# Mutating a minibinder against an ABM domain protein

The target is an ABM domain-containing protein from Nitrosocosmicus.

Target sequence: MSENIHVRAEFLIKEDNVEQFKKLIREMSRAVEVNEPTTLVYQAYFNTDGTKCMVPETYVDSKAVISHNESDASKMILPKIFNIAKLNTLDVYGNPNNELKKLLVGFNSQIFNLYTGFSRKGE

Starting binder: SEIERIKRYLDKMYDYLLKIFLTLFIMAVVLKDLYRRGKGGDREGARAYRELIREYRALKKYYEDLVDEVMEAQERLRRLERAARNQ

Modelled complex:
Amino acid sequence: MSENIHVRAEFLIKEDNVEQFKKLIREMSRAVEVNEPTTLVYQAYFNTDGTKCMVPETYVDSKAVISHNESDASKMILPKIFNIAKLNTLDVYGNPNNELKKLLVGFNSQIFNLYTGFSRKGE
Amino acid sequence: SEIERIKRYLDKMYDYLLKIFLTLFIMAVVLKDLYRRGKGGDREGARAYRELIREYRALKKYYEDLVDEVMEAQERLRRLERAARNQ
């Protein structure tokens, strides 16, 4: 899908906060799965001691990213996550529209535009 | 140098923008609750909603203006870095 937006977020978490962060990201992932059909992938991966978390996300388009950002789950959970973890990077792959580009400014995101490649539909 | 000055400005602004962004989320949650209470006949809730929505709108406008300012600084930085590379 040429309109798909992929996001890669990296969080740095102090050891004392790892279990709370895992609880919060699990809560977010579940809420997204239940409420956001235009979010195609939302996963969290941890390094060995849990102090780094990579969150790959895939959205059908820029509007889906905006909708996720404005969701009740994001408004309730993201402030809690940012209170106990540092967003180290938030990189974006695809061709974001102007509204999404403005949203990404506040996160100092690097944007990588689609040049070539394909996605297989998982069935 | 001007490159270094802009980089320091942007670093401070990214942190500041994130804090404002999260504050707007918290205000939006409170506003939603106050709105529902006012619709249910809570006059103090209705009054609090009117006061907070004004502050929310002002902060949101301020945030949007800062985003525009940061975008301009990012563009200027890109031009200066390109020029320095080509010298």
């Amino acid at each position: 899908m040429s309109e798909n937006i992929h996001v890669r977020a990296e969080f740095l978490i102090k050891e004392d906060n790892v279990e709370q962060f895992k609880k919060l990201i699990r809560e977010m992932s579940r809420a997204v799965e239940v409420n956001e059909p235009t979010t195609l992938v939302y996963q969290a991966y941890f390094n060995t001691d849990g102090t780094k978390c990579m969150v790959p996300e895939t959205y059908v388009d820029s509007k889906a990213v905006i909708s996720h950002n404005e969701s009740d789950a994001s408004k309730m959970i993201l402030p809690k996550i940012f209170n106990i973890a540092k967003l180290n990077t938030l990189d974006v792959y695809g061709n974001p529209n102007n509204e999404l580009k403005k949203l990404l400014v506040g996160f100092n995101s690097q944007i990588f535009n689609l040049y070539t490649g394909f996605s297989r539909k998982g069935e | 140098s001007e490159i270094e000055r802009i980089k320091r400005y942007l670093d401070k602004m990214y942190d500041y923008l994130l804090k404002i962004f999260l504050t707007l989320f918290i205000m939006a949650v409170v506003l939603k609750d106050l709105y529902r209470r006012g619709k249910g006949g809570d006059r103090e809730g209705a009054r609090a909603y009117r006061e907070l929505i004004r502050e929310y709108r002002a902060l949101k406008k301020y945030y949007e203006d800062l985003v525009d300012e940061v975008m301009e600084a990012q563009e200027r930085l890109r031009r200066l870095e390109r020029a320095a590379r080509n010298q």

Every structure and binding outcome here is a computed prediction, and nothing was measured.

## L17→Y and V67→S

How do L17→Y and V67→S, one in each binder helix, compare with the starting design, our first incumbent? Computed binding goes down sharply. L17 lay against target G106 and V67 against target V105, and the mutant cannot be placed reliably. Tyrosine may crowd the glycine's backbone, or serine may give up useful nonpolar surface.

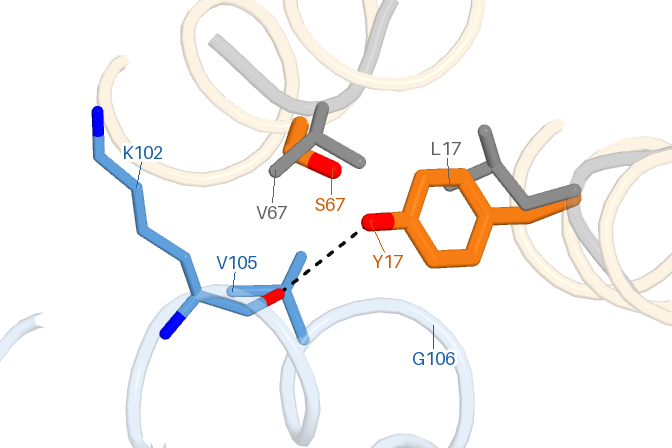
L17→Y and V67→S near target K102, V105 and G106, with old side chains gray, new ones orange and target residues blue. Here and below, any dashes link polar atoms that lie close in one sampled model; some don't hold up in repeat predictions, and the text doesn't count them.

## V29→A and G40→R

What do V29→A and G40→R do in helix 1? They bring computed binding down. V29 rested on target K75 and M76, which the shorter alanine only grazes, and binder L22 loses target P79, though binder K32 sits closer against target D72. Position 40 has no lasting contact either way, so thinner packing is the likelier cause.

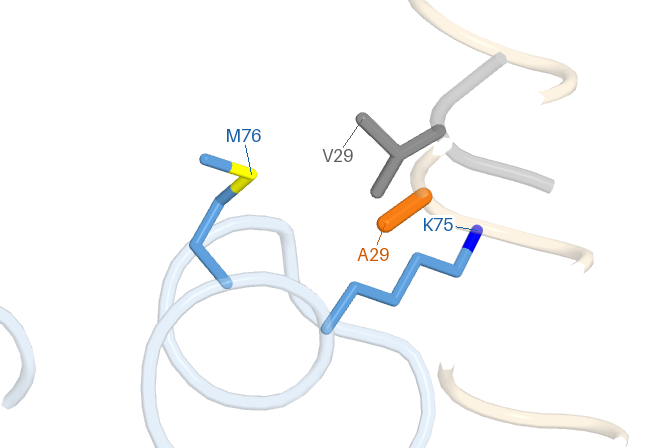
V29→A beside target K75 and M76.

## L17→F and F25→V

Suppose one aromatic ring is added and another removed, with L17→F and F25→V? Computed binding falls steeply, with no dependable pose. F25 spanned target N69, S74, K75 and P79, perhaps too far for valine to reach, while a ring at 17 could crowd target G106.

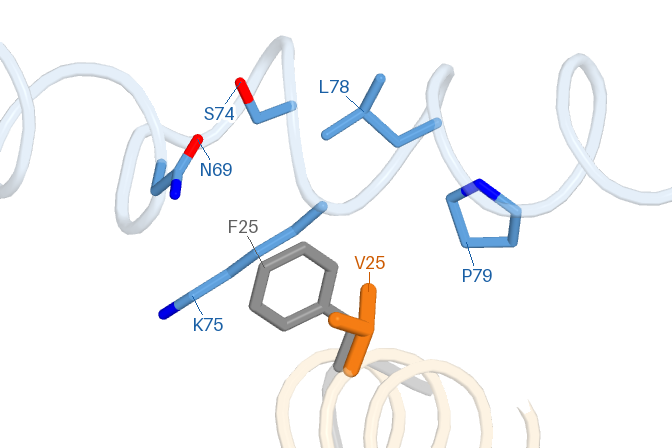
F25→V with target N69, S74, K75, L78 and P79.

## Y14→W, L22→I and M71→A

What follows from Y14→W, L22→I and M71→A together? A large drop in computed binding, and an uncertain complex. Y14 hydrogen-bonded to target N108, L22 covered target P79 and F82, and M71 reached target K102 and V105. With all these reshaped at once, no single mutation can be blamed.

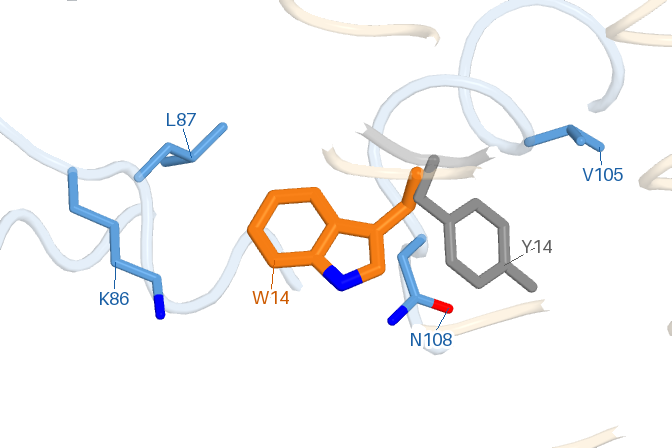
Y14→W near target K86, L87, V105 and N108.

## K32→R and Y63→T

Where do K32→R and Y63→T take us? Computed binding goes far down, and the binder's placement becomes doubtful. Arginine keeps the charge that paired K32 with target D72, and Y63 only brushed target G106, so the contacts offer little explanation.

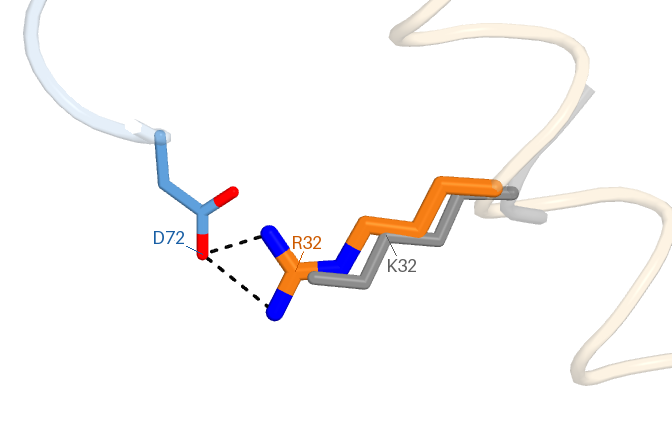
K32→R beside target D72.

## L18→F and F25→H

Now take L18→F and F25→H: which way does the prediction move? Computed binding drops heavily, leaving no trustworthy pose. L18 nestled against target F82 and F107, where a rigid ring may fit poorly. Histidine also brings polar atoms to the surface F25 covered around target P79.

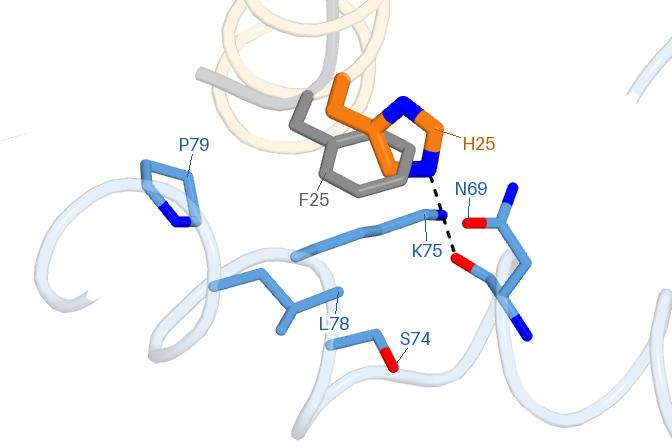
F25→H with target N69, S74, K75, L78 and P79.

## F25→Y, A28→P and K32→E

What about F25→Y, A28→P and K32→E, along one face of helix 1? Computed binding is much lower, and the pose unresolved. Tyrosine adds a hydroxyl near target S74, proline could kink the helix where A28 met target K75, and glutamate would repel target D72. Any of these might contribute.

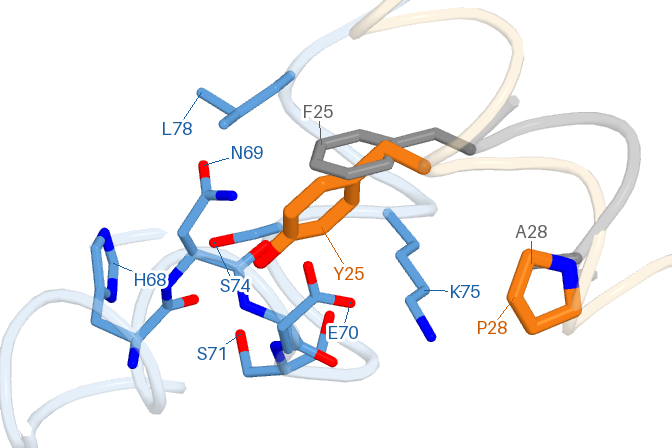
F25→Y and A28→P, laid onto the earlier design's pose, near target N69, S74, K75 and L78.

## K12→F and F25→M

How does the binder respond to K12→F and F25→M? Computed binding goes up, and this design becomes the incumbent. M25 keeps target S74, K75 and P79 while trading N69 for L78. A long, flexible, nonpolar chain plausibly follows this surface better than a ring. Position 12 has no regular target contact, but its contribution cannot be separated.

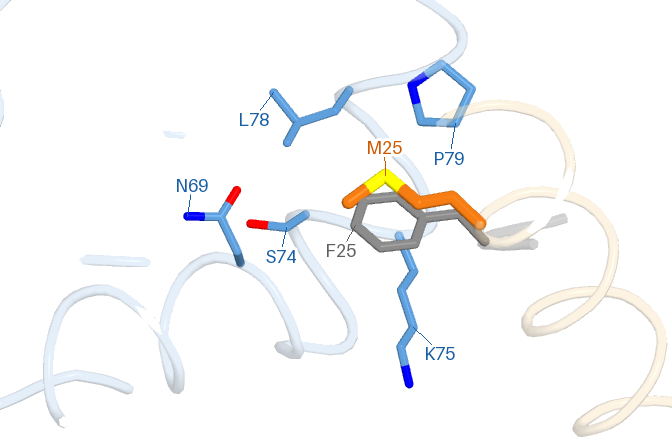
F25→M with target N69, S74, K75, L78 and P79.

## Y14→A and K61→A

What happens when Y14→A and K61→A trim two long side chains? Computed binding holds about level, and the incumbent stays. Alanine still touches target N108, and position 61 has no steady partner on the target. The ring at 14 therefore seems dispensable.

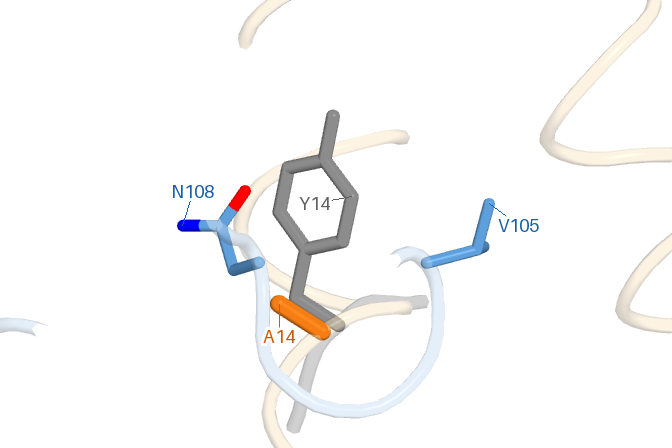
Y14→A near target V105 and N108.

## L22→F and M25→T

And if L22→F and M25→T shift bulk along helix 1? Computed binding plunges, and no reliable complex emerges. Both original residues met target P79. Phenylalanine may overfill the space beside target F82, while short, polar threonine probably cannot match methionine's reach to target L78.

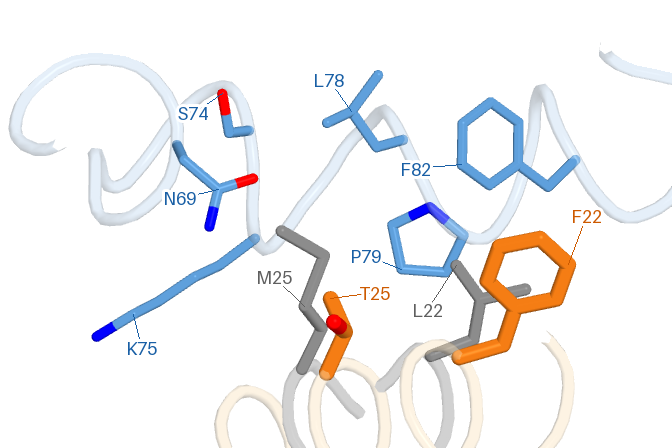
M25→T and L22→F near target S74, K75, L78, P79 and F82.

## M25→N and D68→H

What is the effect of M25→N with D68→H? Computed binding declines. Of methionine's target partners, N25 retains only K75. H68 gives up the salt bridge to target K102, and binder F21 loses target L103. Both nonpolar coverage and charge pairing suffer, and either could explain the decline.

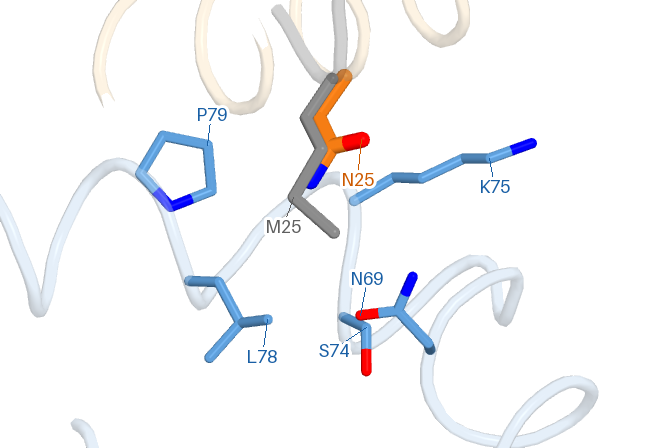
M25→N with target N69, S74, K75, L78 and P79.

## K7→R and V30→A

What would you expect of K7→R and V30→A? Computed binding rises, and both mutations enter the incumbent. Neither position touches the target consistently, before or after, so contacts do not explain the gain. Alanine favors helices more than valine does, which might steady helix 1.

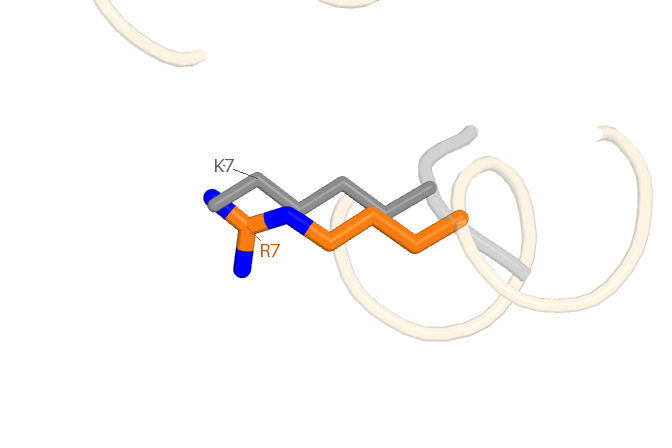
K7→R, with no target residue close enough to be drawn.

## L22→H and A28→T

How do the polar mutations L22→H and A28→T fare? Computed binding goes down a long way. H22 stays against target P79 and F82 and adds a hydrogen bond to the P79 backbone, but T28 scarcely reaches target K75. Binder Y14 loses its hydrogen bond to target N108, and binder L18 and F21 lose target F82 and L103, respectively. A new hydrogen bond apparently cannot offset this wider loosening.

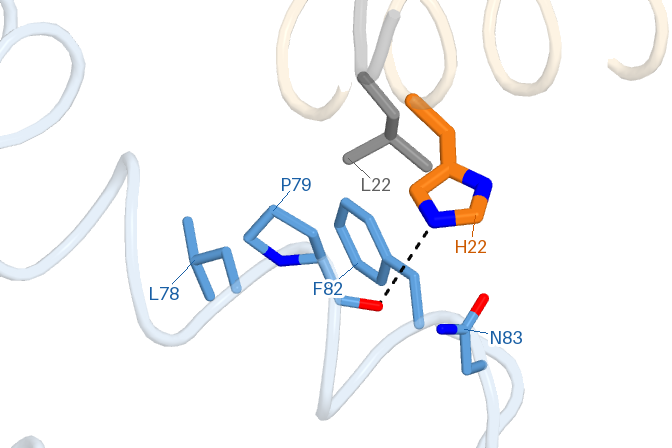
L22→H with target L78, P79, F82 and N83.

## L18→F and K32→R

What comes of pairing L18→F with K32→R? Computed binding is far lower. F18 still meets target F82 and F107, and R32 still forms a salt bridge with target D72. However, binder F21 loses target L103 and binder M25 loses target K75, suggesting that larger side chains can keep their own partners while displacing others.

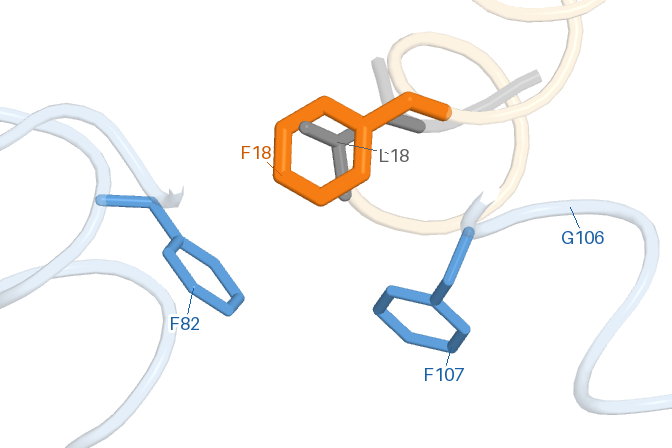
L18→F with target F82, G106 and F107.

## Y14→Q and L22→F

Which way do Y14→Q and L22→F push the design? Strongly down in computed binding. Q14 preserves the hydrogen bond to target N108, and F22 adds target L78 and F107 to P79 and F82. Binder V67 gains target K102, while binder M25 loses target S74. These contacts hardly account for the fall, though since position 14 tolerated alanine, the ring at 22 is the likelier culprit.

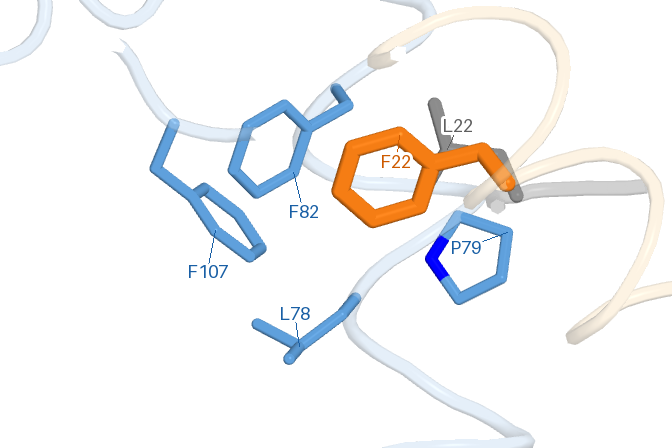
L22→F with target L78, P79, F82 and F107.

## F21→I, G38→A and Y63→L

What do F21→I, G38→A and Y63→L produce together? Computed binding goes up, and the incumbent takes all three. I21 keeps target F107, leaves N69 and L103, and picks up G106. Binder V67 gains target K102, although Y14's hydrogen bond and M25's contact with target S74 disappear.

Positions 38 and 63 have no sustained target contact. Compact isoleucine may seat the helix better, or alanine and leucine may stabilize the binder itself.

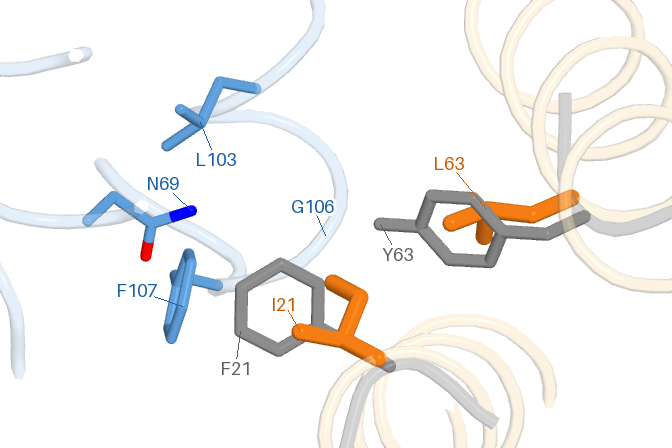
F21→I and Y63→L near target N69, L103, G106 and F107.

## Y14→W and Q74→V

How does this incumbent take Y14→W and Q74→V? Computed binding drops sharply, with no credible pose. Y14 leaned on target N108, while binder Q74 only skimmed target V105. Tryptophan may be too bulky there, or β-branched valine may weaken helix 2.

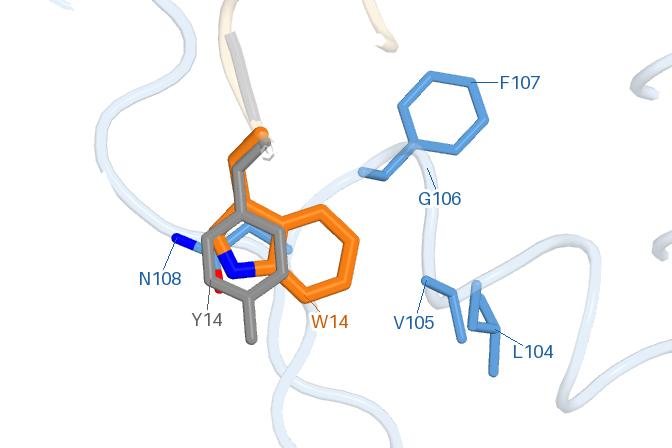
Y14→W, laid onto the earlier design's pose, near target V105, G106, F107 and N108.

## A38→G and A48→K

What changes with A38→G and A48→K? Computed binding is essentially unmoved, so the incumbent stands. Neither position engages the target steadily. Restoring glycine at no apparent cost suggests that G38→A was not the main source of the earlier gain, unless K48 compensates.

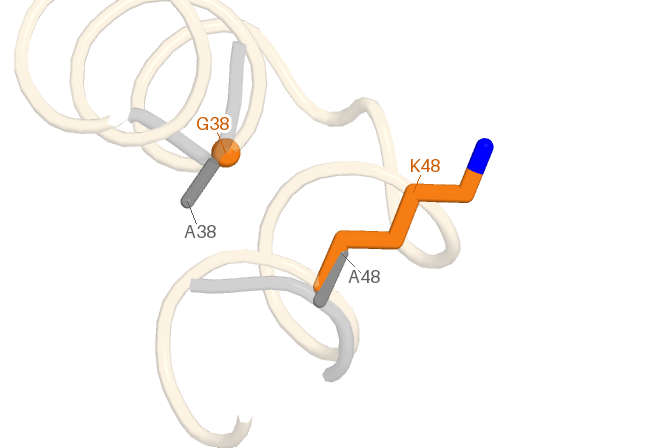
A38→G and A48→K, with no target residue close enough to be drawn.

## L22→F and Q74→V

How do L22→F and Q74→V behave in combination? Computed binding goes far down, and the pose is again uncertain. The mutations replace L22, against target P79 and F82, and binder Q74, at the fringe of target V105. Each has accompanied steep falls before, so neither can be singled out.

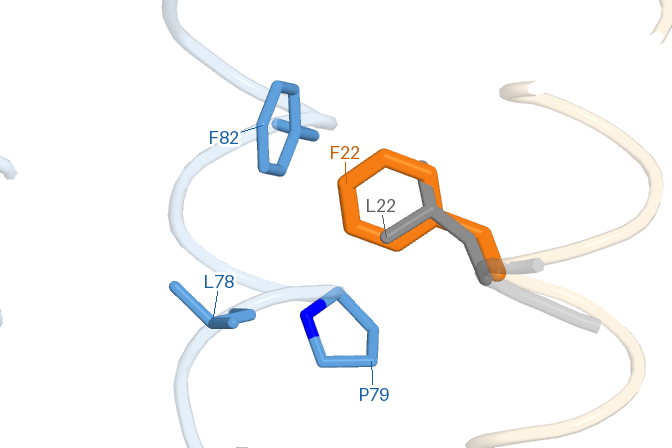
L22→F, laid onto the earlier design's pose, near target L78, P79 and F82.

## What this target wants

The best design carries K7→R, K12→F, F21→I, F25→M, V30→A, G38→A and Y63→L. Its computed binding is far above the starting design's, and its interface is predicted with confidence.

Final binder: SEIERIRRYLDFMYDYLLKIILTLMIMAVALKDLYRRAKGGDREGARAYRELIREYRALKKYLEDLVDEVMEAQERLRRLERAARNQ

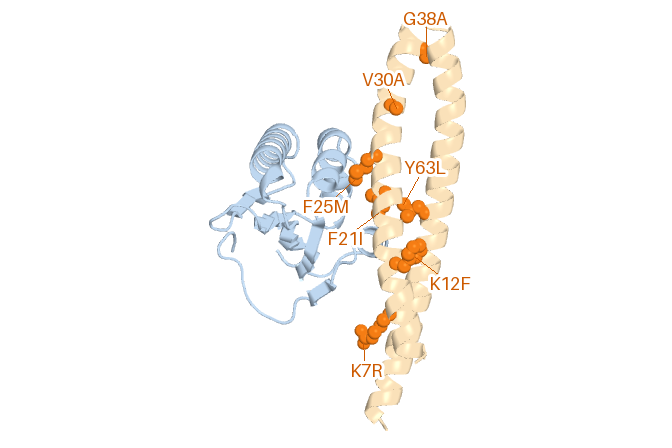
The whole final complex, with the target pale blue, the binder pale orange and side chains that differ from the start as orange spheres.

The predictions favor a mostly aliphatic face on binder helix 1. L17, L18, I21 and L22 cover the target patch of P79, F82, V105, G106 and F107. Flexible M25 reaches target K75, L78 and P79, supported by I26, small A28 and V29, which extends to target M76. On helix 2, nonpolar V67, V70 and M71 gather around target V105.

The modelled interface also pairs opposite charges, binder K32 with target D72 and binder D68 with target K102. Position 14, beside target N108, tolerates tyrosine or alanine.

Because mutations came in groups, the warnings are inferences. The predictions disfavor aromatic rings at binder positions 17, 18 and 22, tryptophan at 14, short or polar residues at 25, proline or threonine at 28, alanine at 29, valine at 74, and replacing either salt-bridging residue. They favor side chains that fit together over those that simply add contacts.